Mutations in an antibody Fv designed against a DUF3006 protein

The target is a DUF3006 domain-containing protein from Tissierellia, and the sequence used may be one domain of it. The site centres on an acidic loop, flanked by strands and a helical stretch.

Target sequence: MKGVVDRIEGEYVVLEVEDKILNFKINLFPPDIEEGDVVEEKNGQFFILKEETYIRKESIEKMFRDLLE

Starting Fv: VH: QVQLQQSAAELARPGASVKMSCKASGYTFTDYRTHWIKQRPGQGLEWIGYIYLSYDEIEYNQKFRDKTTLTADKSSSTAYMQLSSLTSEDSAVYYCARRLRGSTTLAYWGQGTLVTVSA VL: QAVVTQESALTTSPGETVTLTCRSSTGAVTRGLSANWVQEKPDHLFTGLIGGRGNRVPGVPARFSGSLIGDKAALTITGAQTEDEAIYFCALYRFYFYVFGGGTKLTVL

Co-folded model of the target and the binder:
Amino acid sequence: MKGVVDRIEGEYVVLEVEDKILNFKINLFPPDIEEGDVVEEKNGQFFILKEETYIRKESIEKMFRDLLE
Amino acid sequence: QVQLQQSAAELARPGASVKMSCKASGYTFTDYRTHWIKQRPGQGLEWIGYIYLSYDEIEYNQKFRDKTTLTADKSSSTAYMQLSSLTSEDSAVYYCARRLRGSTTLAYWGQGTLVTVSA
Amino acid sequence: QAVVTQESALTTSPGETVTLTCRSSTGAVTRGLSANWVQEKPDHLFTGLIGGRGNRVPGVPARFSGSLIGDKAALTITGAQTEDEAIYFCALYRFYFYVFGGGTKLTVL
């Protein structure tokens, strides 16, 4: 399962997977997890996909610049 | 207790390099990004970058990419920042910091390392 | 280039409510632009106070609260105390990147 961290609410990570919103306990994620991280589930544990996160971060940063112009 | 202990003040000449340290305790060092921040006298704060060992990730503010080198040692739970080709504009206090779990807030800061560059 | 603007100085008295603001040159401060608050006390003592969703760092007194007011972020101290005399920095977070304001020097007389 692959998804994007939408937000963090207390003890839960809100994950967007395709067109669904799923909640998972925060202890299933790396401790320094943040909004916008792309993650993949392996054996009940989530891992940050650093290259995909980086690509997504660059795309969104460009979108924010364009929006604010 | 989360603690970040930084190395002592540095006095250096223009053109030299200095390397400072940030020793983490009270948490698993490799699990969190270690951020670095610069404060010049009378100036605000500038974010320099971070190192994140669990993912072998280093990110720099573009302004500091040619000035700074971030490294770390897992076995001693210590992050390092080296400043190269020093000028008077590098005279500042430099901090390491860590975020609060599940937040963007830089909650925990080291005490700072003063770097003074003088001829 | 993004510039984060704060009041340079504010003066208040013990027991008073004071609000510090934080504005971005690139647009309104919203939930998507996480505003964070950091306190500097004498001898370069920095601590985080408030996160982008208004959550206080553990140990931060309840008199500190974060909010959005119009197009700005705000830090409110309800019932200021003399030990709250400090410099307060706003930091806007955008995916791995922090932009700090110039800081507000709060004097409590």
């Amino acid at each position: 399962m692959k998804g994007v961290v939408d937000r963090i609410e207390g003890e839960y990570v809100v994950l967007e997977v395709e067109d669904k919103i799923l909640n998972f306990k925060i202890n299933l994620f790396p401790p320094d997890i943040e909004e916008g991280d792309v993650v993949e589930e392996k054996n009940g544990q989530f891992f940050i996909l650093k290259e995909e996160t980086y690509i997504r971060k660059e795309s969104i940063e460009k979108m924010f610049r364009d929006l604010l112009e | 207790q989360v603690q970040l202990q930084q190395s002592a003040a540095e006095l250096a000449r223009p053109g030299a390099s200095v390397k400072m340290s940030c020793k983490a305790s009270g948490y698993t060092f490799t699990d969190y990004r270690t951020h670095w921040i610069k404060q010049r006298p009378g100036q605000g704060l500038e974010w320099i970058g971070y190192i994140y060992l669990s993912y072998d990730e280093i990110e720099y503010n573009q302004k500091f990419r040619d000035k700074t080198t971030l490294t770390a040692d897992k076995s001693s739970s210590t992050a390092y920042m080296q400043l190269s080709s020093l000028t008077s504009e590098d005279s500042a206090v430099y901090y390491c910091a860590r975020r609060l779990r599940g937040s963007t807030t830089l909650a925990y800061w080291g005490q700072g390392t003063l770097v003074t560059v003088s001829a | 280039q993004a510039v984060v603007t704060q009041e340079s100085a504010l003066t208040t008295s013990p027991g008073e409510t004071v609000t510090l603001t934080c504005r971005s040159s690139t647009g309104a401060v919203t939930r998507g632009l996480s505003a964070n608050w950091v306190q500097e006390k004498p001898d370069h003592l920095f601590t985080g106070l408030i996160g982008g969703r208004g959550n206080r760092v553990p140990g931060v007194p309840a008199r500190f609260s974060g909010s959005l007011i119009g197009d700005k972020a705000a830090l409110t101290i309800t019932g200021a105390q003399t030990e709250d005399e400090a410099i307060y920095f706003c930091a806007l977070y955008r995916f791995y990147f922090y932009v700090f304001g110039g800081g507000t020097k709060l004097t409590v007389l």

All structures and binding effects described here are computed predictions, and none is an experimental measurement. Binder residues are labelled heavy or light and numbered sequentially along each chain.

In the starting model, the heavy chain covers target Pro31 and Asp32 and reaches Ile48 and Lys50. Both chains meet target Glu34, and the light chain extends along the helix to target Phe64. Each variant is built on and compared with the template, meaning the best design so far.

Heavy Asp31Asn/Tyr32Asn changes two CDR-H1 residues that rest against target Pro31, with the tyrosine also touching target Asp32. With these mutations applied, binding is predicted to be greatly reduced. No reliable bound arrangement emerges. Losing an aromatic ring against proline is a plausible cause, though the two mutations are not separated.

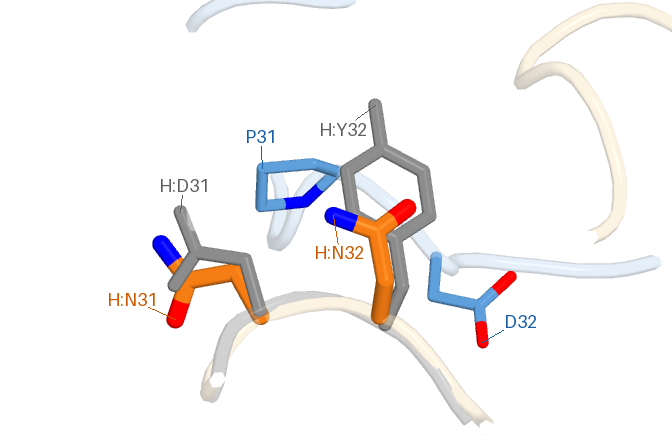
Heavy Asp31Asn/Tyr32Asn is overlaid on the template pose, with old side chains in gray, new ones in orange, and target Pro31 and Asp32 in blue. Only one of the repeated predictions is pictured each time, with dashes for its possible hydrogen bonds; the text goes by what most predictions agree on, which may be fewer bonds.

Light Thr30Ala/Ser34Thr alters two CDR-L1 residues that have no persistent contact with the target. Set against the template, this variant is predicted to be a roughly equivalent binder. Neither new residue engages the target, which probably explains the indifference, and the starting design remains the template.

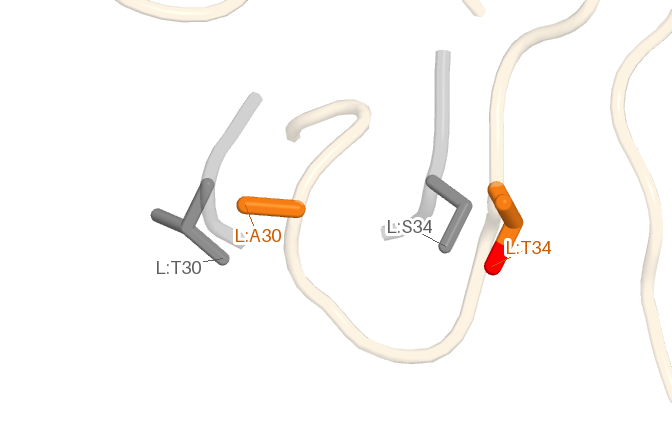
Light Thr30Ala/Ser34Thr is shown with no target residue near enough to draw.

Light Tyr96Arg/Phe97Arg replaces two CDR-L3 aromatics. The tyrosine lies against target Glu34, Thr53 and Lys57 and hydrogen bonds to Asp37, while the phenylalanine has no lasting contact. Relative to the template, the pair makes the Fv a better predicted binder and is carried forward. Light Arg96 touches target Lys57 despite their like charges, and light Arg97 grazes target Glu61. Heavy Asp56 gains a backbone hydrogen bond to target Lys50 and light Phe95 reaches target Glu61, while some heavy-chain packing on the acidic loop is lost. These contacts do not clearly explain the gain, although positive charge may suit this acidic surface.

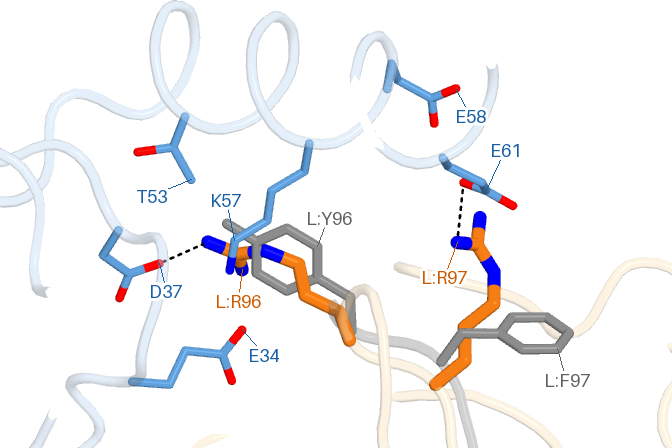
Light Tyr96Arg/Phe97Arg is shown with target Glu34, Asp37, Lys57 and Glu61.

Heavy Arg101Lys with light Arg96Tyr shortens a CDR-H3 residue lying on target Pro31 and restores tyrosine beside target Lys57. With both applied, modelled binding falls sharply. The complex cannot be placed with confidence. Since the starting design accommodates light Tyr96, suspicion falls on the lysine, but the tyrosine now has a different neighbour and could also contribute.

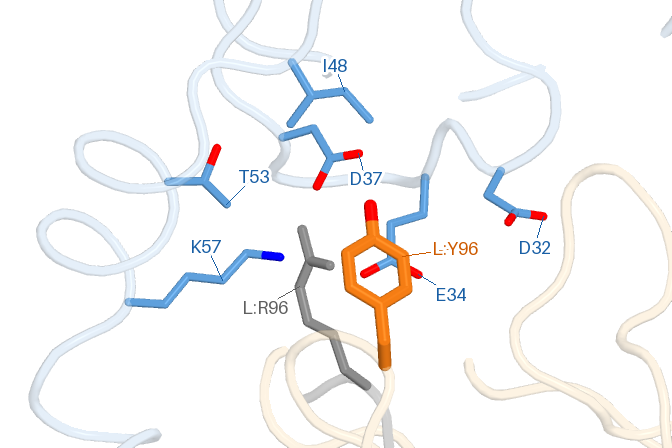
Light Arg96Tyr is shown with target Glu34, Asp37, Thr53 and Lys57.

Heavy Asp56Asn with light Phe95Ile changes a CDR-H2 residue whose backbone bonds to target Lys50, and a ring that covers target Ile60, Glu61 and Phe64. This variant is predicted to be a much weaker binder than the template. The backbone bond survives, while the isoleucine touches target Lys57 and Glu61 and leaves Ile60 and Phe64. Giving up hydrophobic contact without a new polar bond may be costly, as may removing the aspartate's charge.

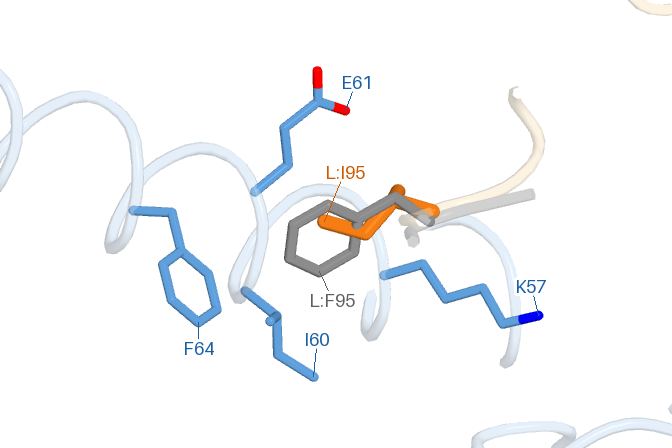
Light Phe95Ile is shown with target Lys57, Ile60, Glu61 and Phe64.

Heavy Arg33Gln/Arg101Met with light Tyr93Arg changes residues around the acidic loop. Heavy Arg33 forms hydrogen bonds and a salt bridge with target Asp32, heavy Arg101 meets target Pro31, and light Tyr93 hydrogen bonds to target Glu34. Relative to the template, these mutations make a far poorer predicted binder. There is no dependable pose to inspect, but glutamine cannot preserve the salt bridge, which is one likely cost.

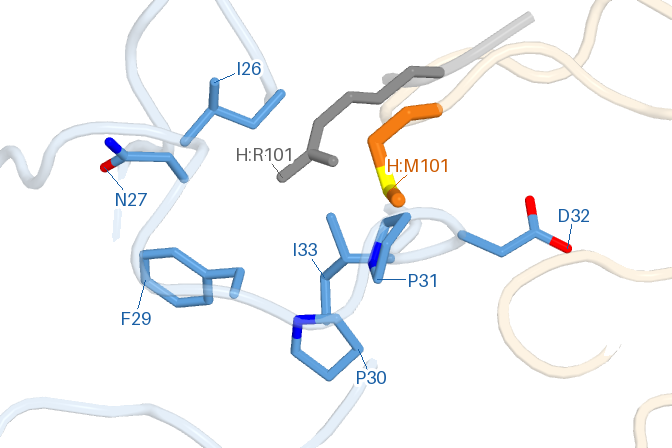
Heavy Arg101Met is overlaid on the template pose near target Ile26, Pro30, Pro31 and Asp32.

Heavy Tyr32Arg with light Arg53Phe/Phe95Tyr spans the site. Heavy Tyr32 sits on target Pro31 and Asp32, light Arg53 in CDR-L2 touches target Arg7 and pairs with Glu35, and light Phe95 lies on the helix. With all three applied, binding is expected to be greatly reduced. The pose becomes uncertain. Loss of the ring at the proline or of the salt bridge could each be responsible, so this says little about light Tyr95 itself.

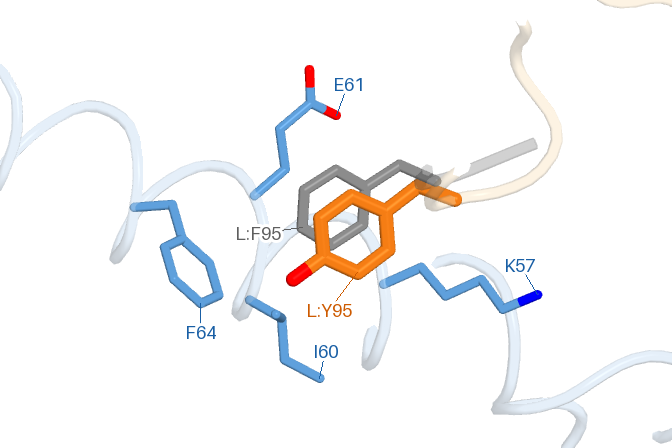
Light Phe95Tyr is overlaid on the template pose beside target Lys57, Ile60, Glu61 and Phe64.

Heavy Glu57Ser with light Phe95Asn replaces a CDR-H2 glutamate that only brushes target Lys50, and the ring on target Ile60, Glu61 and Phe64. Against the template, this variant is a weaker predicted binder. The pose shifts, bringing heavy Tyr52 onto target Asp32. The serine stays marginal, and the asparagine touches target Lys57 and Glu61 without a hydrogen bond, so the lost hydrophobic contact appears to go uncompensated.

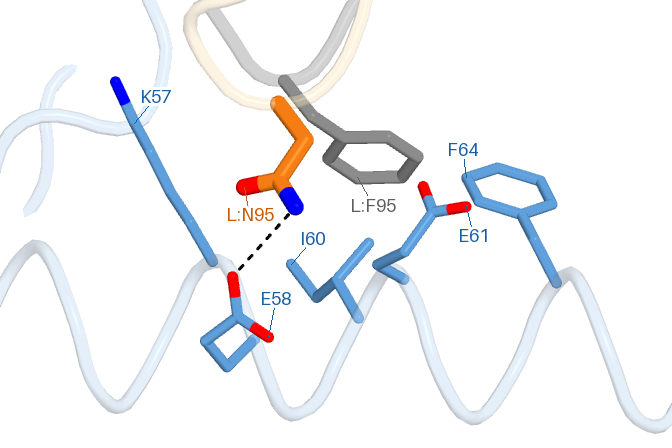
Light Phe95Asn is shown with target Lys57, Glu58, Glu61 and Phe64.

Heavy Gly102Ala with light Thr30Gly adds a methyl group where CDR-H3 skims target Ile8, Ile26 and Pro31, and trims a light residue with no stable contact. The pair makes the Fv a better predicted binder and joins the template. Heavy Ala102 nestles against both isoleucines and forms a backbone-to-backbone hydrogen bond with target Pro31. Light Gly30 remains out of contact, so filling a small hydrophobic recess is the likelier explanation, though it is not tested alone.

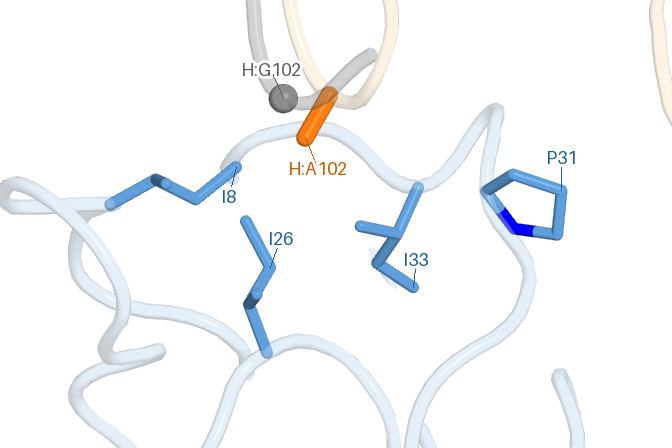
Heavy Gly102Ala is shown with target Ile8, Ile26, Pro31 and Ile33.

Heavy Tyr55Phe with light Arg97Tyr alters a tyrosine that lies on target Ile48, bonds to its backbone and uses its own backbone to hold target Lys50. The arginine by now forms a salt bridge with target Glu61. With these mutations applied, predicted binding is much reduced. No trustworthy pose results. Phenylalanine lacks the hydroxyl and tyrosine lacks the charge, so either lost polar contact could matter.

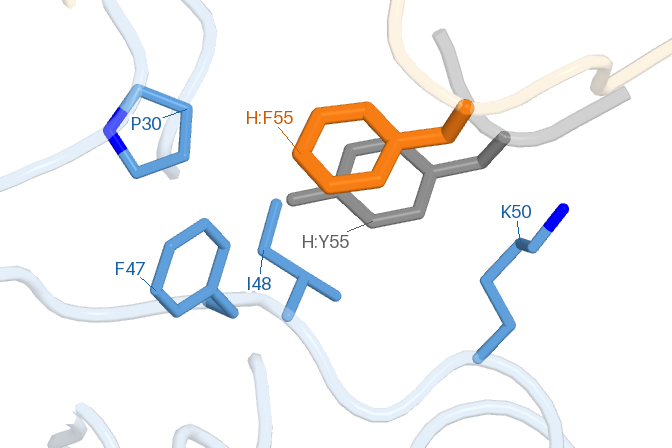
Heavy Tyr55Phe is shown with target Pro30, Phe47, Ile48 and Lys50.

Heavy Arg101Met with light Arg94Phe removes the arginine on target Pro31 and another that just reaches target Leu68. Set against the template, this variant is a far weaker binder in the model. Its placement is unresolved. Every replacement of heavy Arg101 has accompanied a large loss, which suggests a need for arginine there, although other mutations are always present.

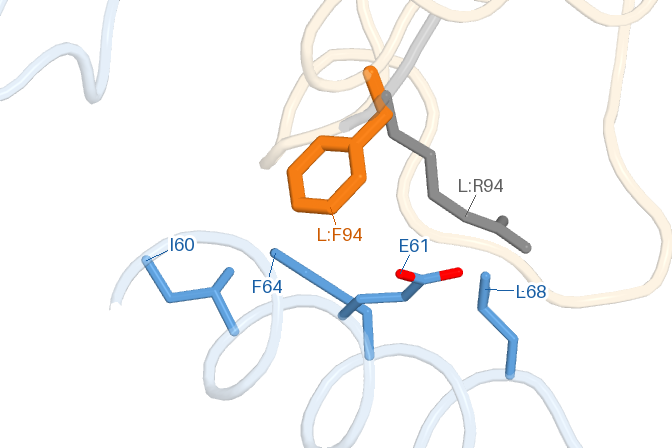
Light Arg94Phe is overlaid on the template pose near target Ile60, Glu61, Phe64 and Leu68.

Heavy Glu57Asp with light Leu33Phe/Phe95Asn shortens the glutamate near target Lys50, enlarges a CDR-L1 residue with no steady contact, and replaces the ring now spanning target Lys57, Ile60, Glu61 and Phe64. Relative to the template, the set makes a better predicted binder, and all three mutations are kept. Heavy Asp57 rests against target Lys50 and Tyr54, and both it and heavy Tyr50 hydrogen bond to that tyrosine. Light Asn95 touches target Lys57 and hydrogen bonds to Glu58, which also pairs with light Arg97. Light Phe33 stays off the target, and heavy Tyr55 loses its backbone bond to target Lys50. The same asparagine fared worse alongside heavy Ser57 on an earlier template, so its value probably depends on this wider polar network.

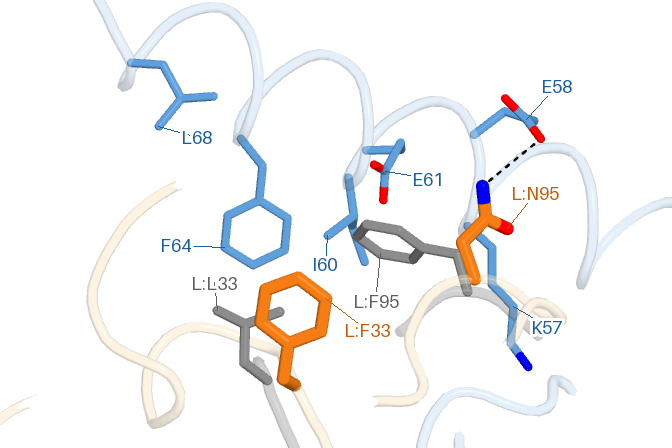
Light Leu33Phe/Phe95Asn is shown with target Lys57, Glu58, Glu61 and Phe64.

Heavy Tyr52Ile/Tyr55Phe with light Tyr93Gly replaces three tyrosines. The first lightly touches target Pro30, Asp32 and Ile48, the second bonds to the backbone of target Ile48, and the third bonds to target Glu34. With these applied, computed binding drops steeply. No convincing complex forms in the model, plausibly because two hydroxyl bonds and considerable aromatic surface disappear together.

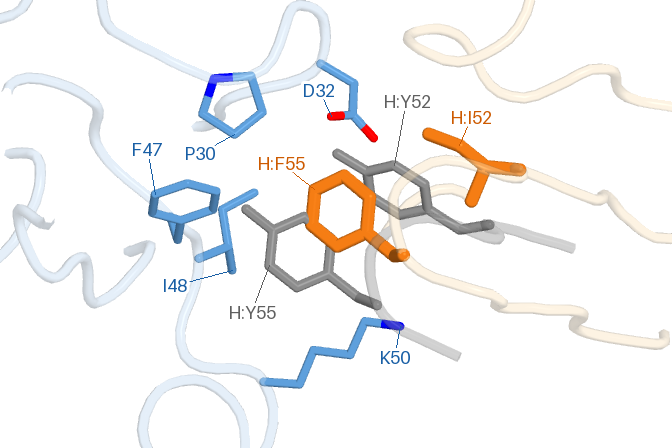
Heavy Tyr52Ile/Tyr55Phe is shown with target Pro30, Asp32, Ile48 and Lys50.

Heavy Tyr55Asp with light Asn95Gln changes the tyrosine on target Ile48 and lengthens the amide bonded to target Glu58. Compared with the template, this variant is a much weaker predicted binder. Its contacts cannot be assigned reliably. Aspartate seems a poor match for isoleucine, and the longer glutamine may misplace its amide.

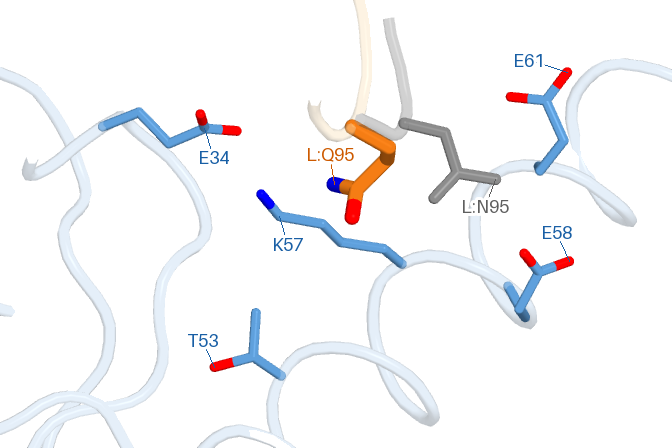
Light Asn95Gln is overlaid on the template pose near target Lys57, Glu58 and Glu61.

Heavy Tyr50Thr/Tyr55Ala/Arg99Lys changes the tyrosines bonded to target Tyr54 and Ile48, and the arginine bridging target Asp32 and Glu34. Relative to the template, this makes a far poorer predicted binder. The model settles on no clear pose. The smaller residues probably cannot reach their partners, and lysine keeps the charge but may not reproduce arginine's spread of hydrogen bonds.

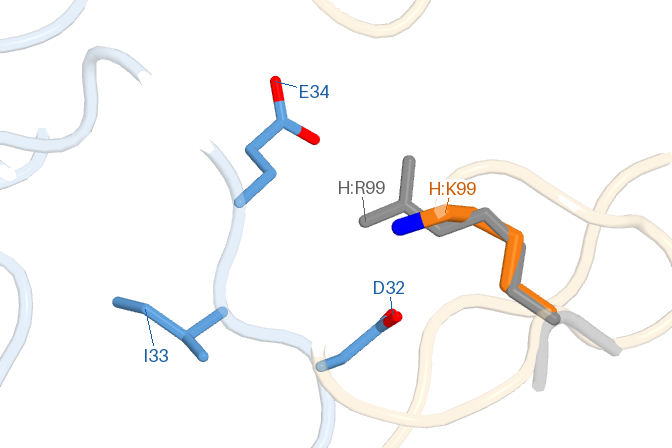
Heavy Arg99Lys is overlaid on the template pose beside target Asp32, Ile33 and Glu34.

Heavy Ala102Gly with light Asn95Phe reverts the alanine on target Ile8 and Ile26 and the asparagine at target Lys57 and Glu58. With both applied, binding is predicted to be greatly reduced. Glycine keeps the backbone bond to target Pro31 but loses the isoleucines. Phenylalanine regains target Ile60, Glu61 and Phe64, while the links from heavy Tyr50 to target Tyr54 and from light Arg97 to target Glu58 disappear. The recovered ring contact apparently cannot repay these combined losses.

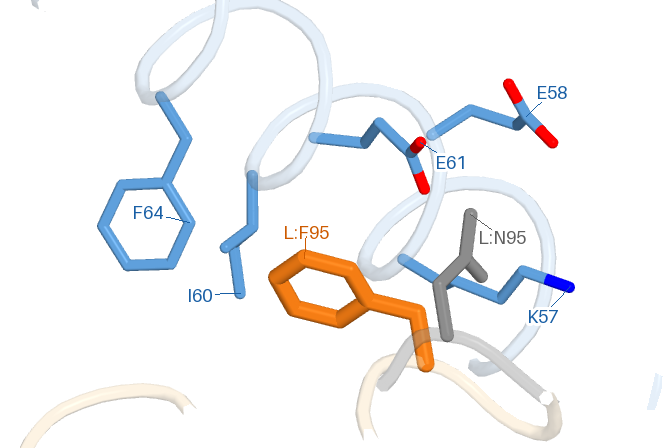
Light Asn95Phe is shown with target Lys57, Glu58, Ile60, Glu61 and Phe64.

The best design overall carries heavy Glu57Asp/Gly102Ala and light Thr30Gly/Leu33Phe/Phe95Asn/Tyr96Arg/Phe97Arg. It is predicted to bind far better than the starting Fv, with a confidently modelled interface.

Final Fv: VH: QVQLQQSAAELARPGASVKMSCKASGYTFTDYRTHWIKQRPGQGLEWIGYIYLSYDDIEYNQKFRDKTTLTADKSSSTAYMQLSSLTSEDSAVYYCARRLRASTTLAYWGQGTLVTVSA VL: QAVVTQESALTTSPGETVTLTCRSSTGAVGRGFSANWVQEKPDHLFTGLIGGRGNRVPGVPARFSGSLIGDKAALTITGAQTEDEAIYFCALYRNRRYVFGGGTKLTVL

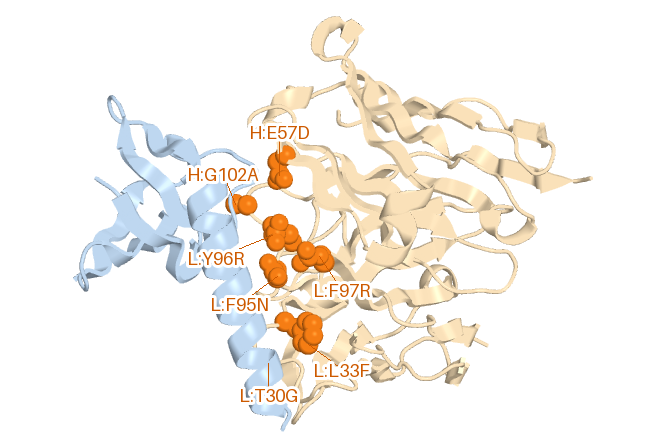
The whole final complex shows the target in pale blue and the binder in pale orange, with side chains that differ from the start as orange spheres.

The predictions favor a binder that meets the acidic loop with arginines and tyrosines. Heavy Arg33 and Arg99 pair with target Asp32 and Glu34, light Tyr93 bonds to target Glu34, and light Arg53 pairs with target Glu35. Heavy Asp31, Tyr32 and Arg101 surround target Pro31. Nearby, the models prefer a small nonpolar alanine at heavy 102 against target Ile8 and Ile26, and a tyrosine at heavy 55 that offers both ring and hydroxyl to target Ile48.

Along the helix, the predictions favor a polar network taken as a whole: heavy Tyr50 and Asp57 at target Tyr54, light Asn95, Arg96 and Arg97 at target Glu58, and light Arg94 at target Glu61. Light 30 and 34 appear tolerant of small residues. The models disfavor replacing the interface arginines, even with lysine, stripping the contacting tyrosines of ring or hydroxyl, and giving up the phenylalanine at light 95 without polar bonds to take its place. Because every variant combines mutations, these preferences are firmer for groups of residues than for any single position.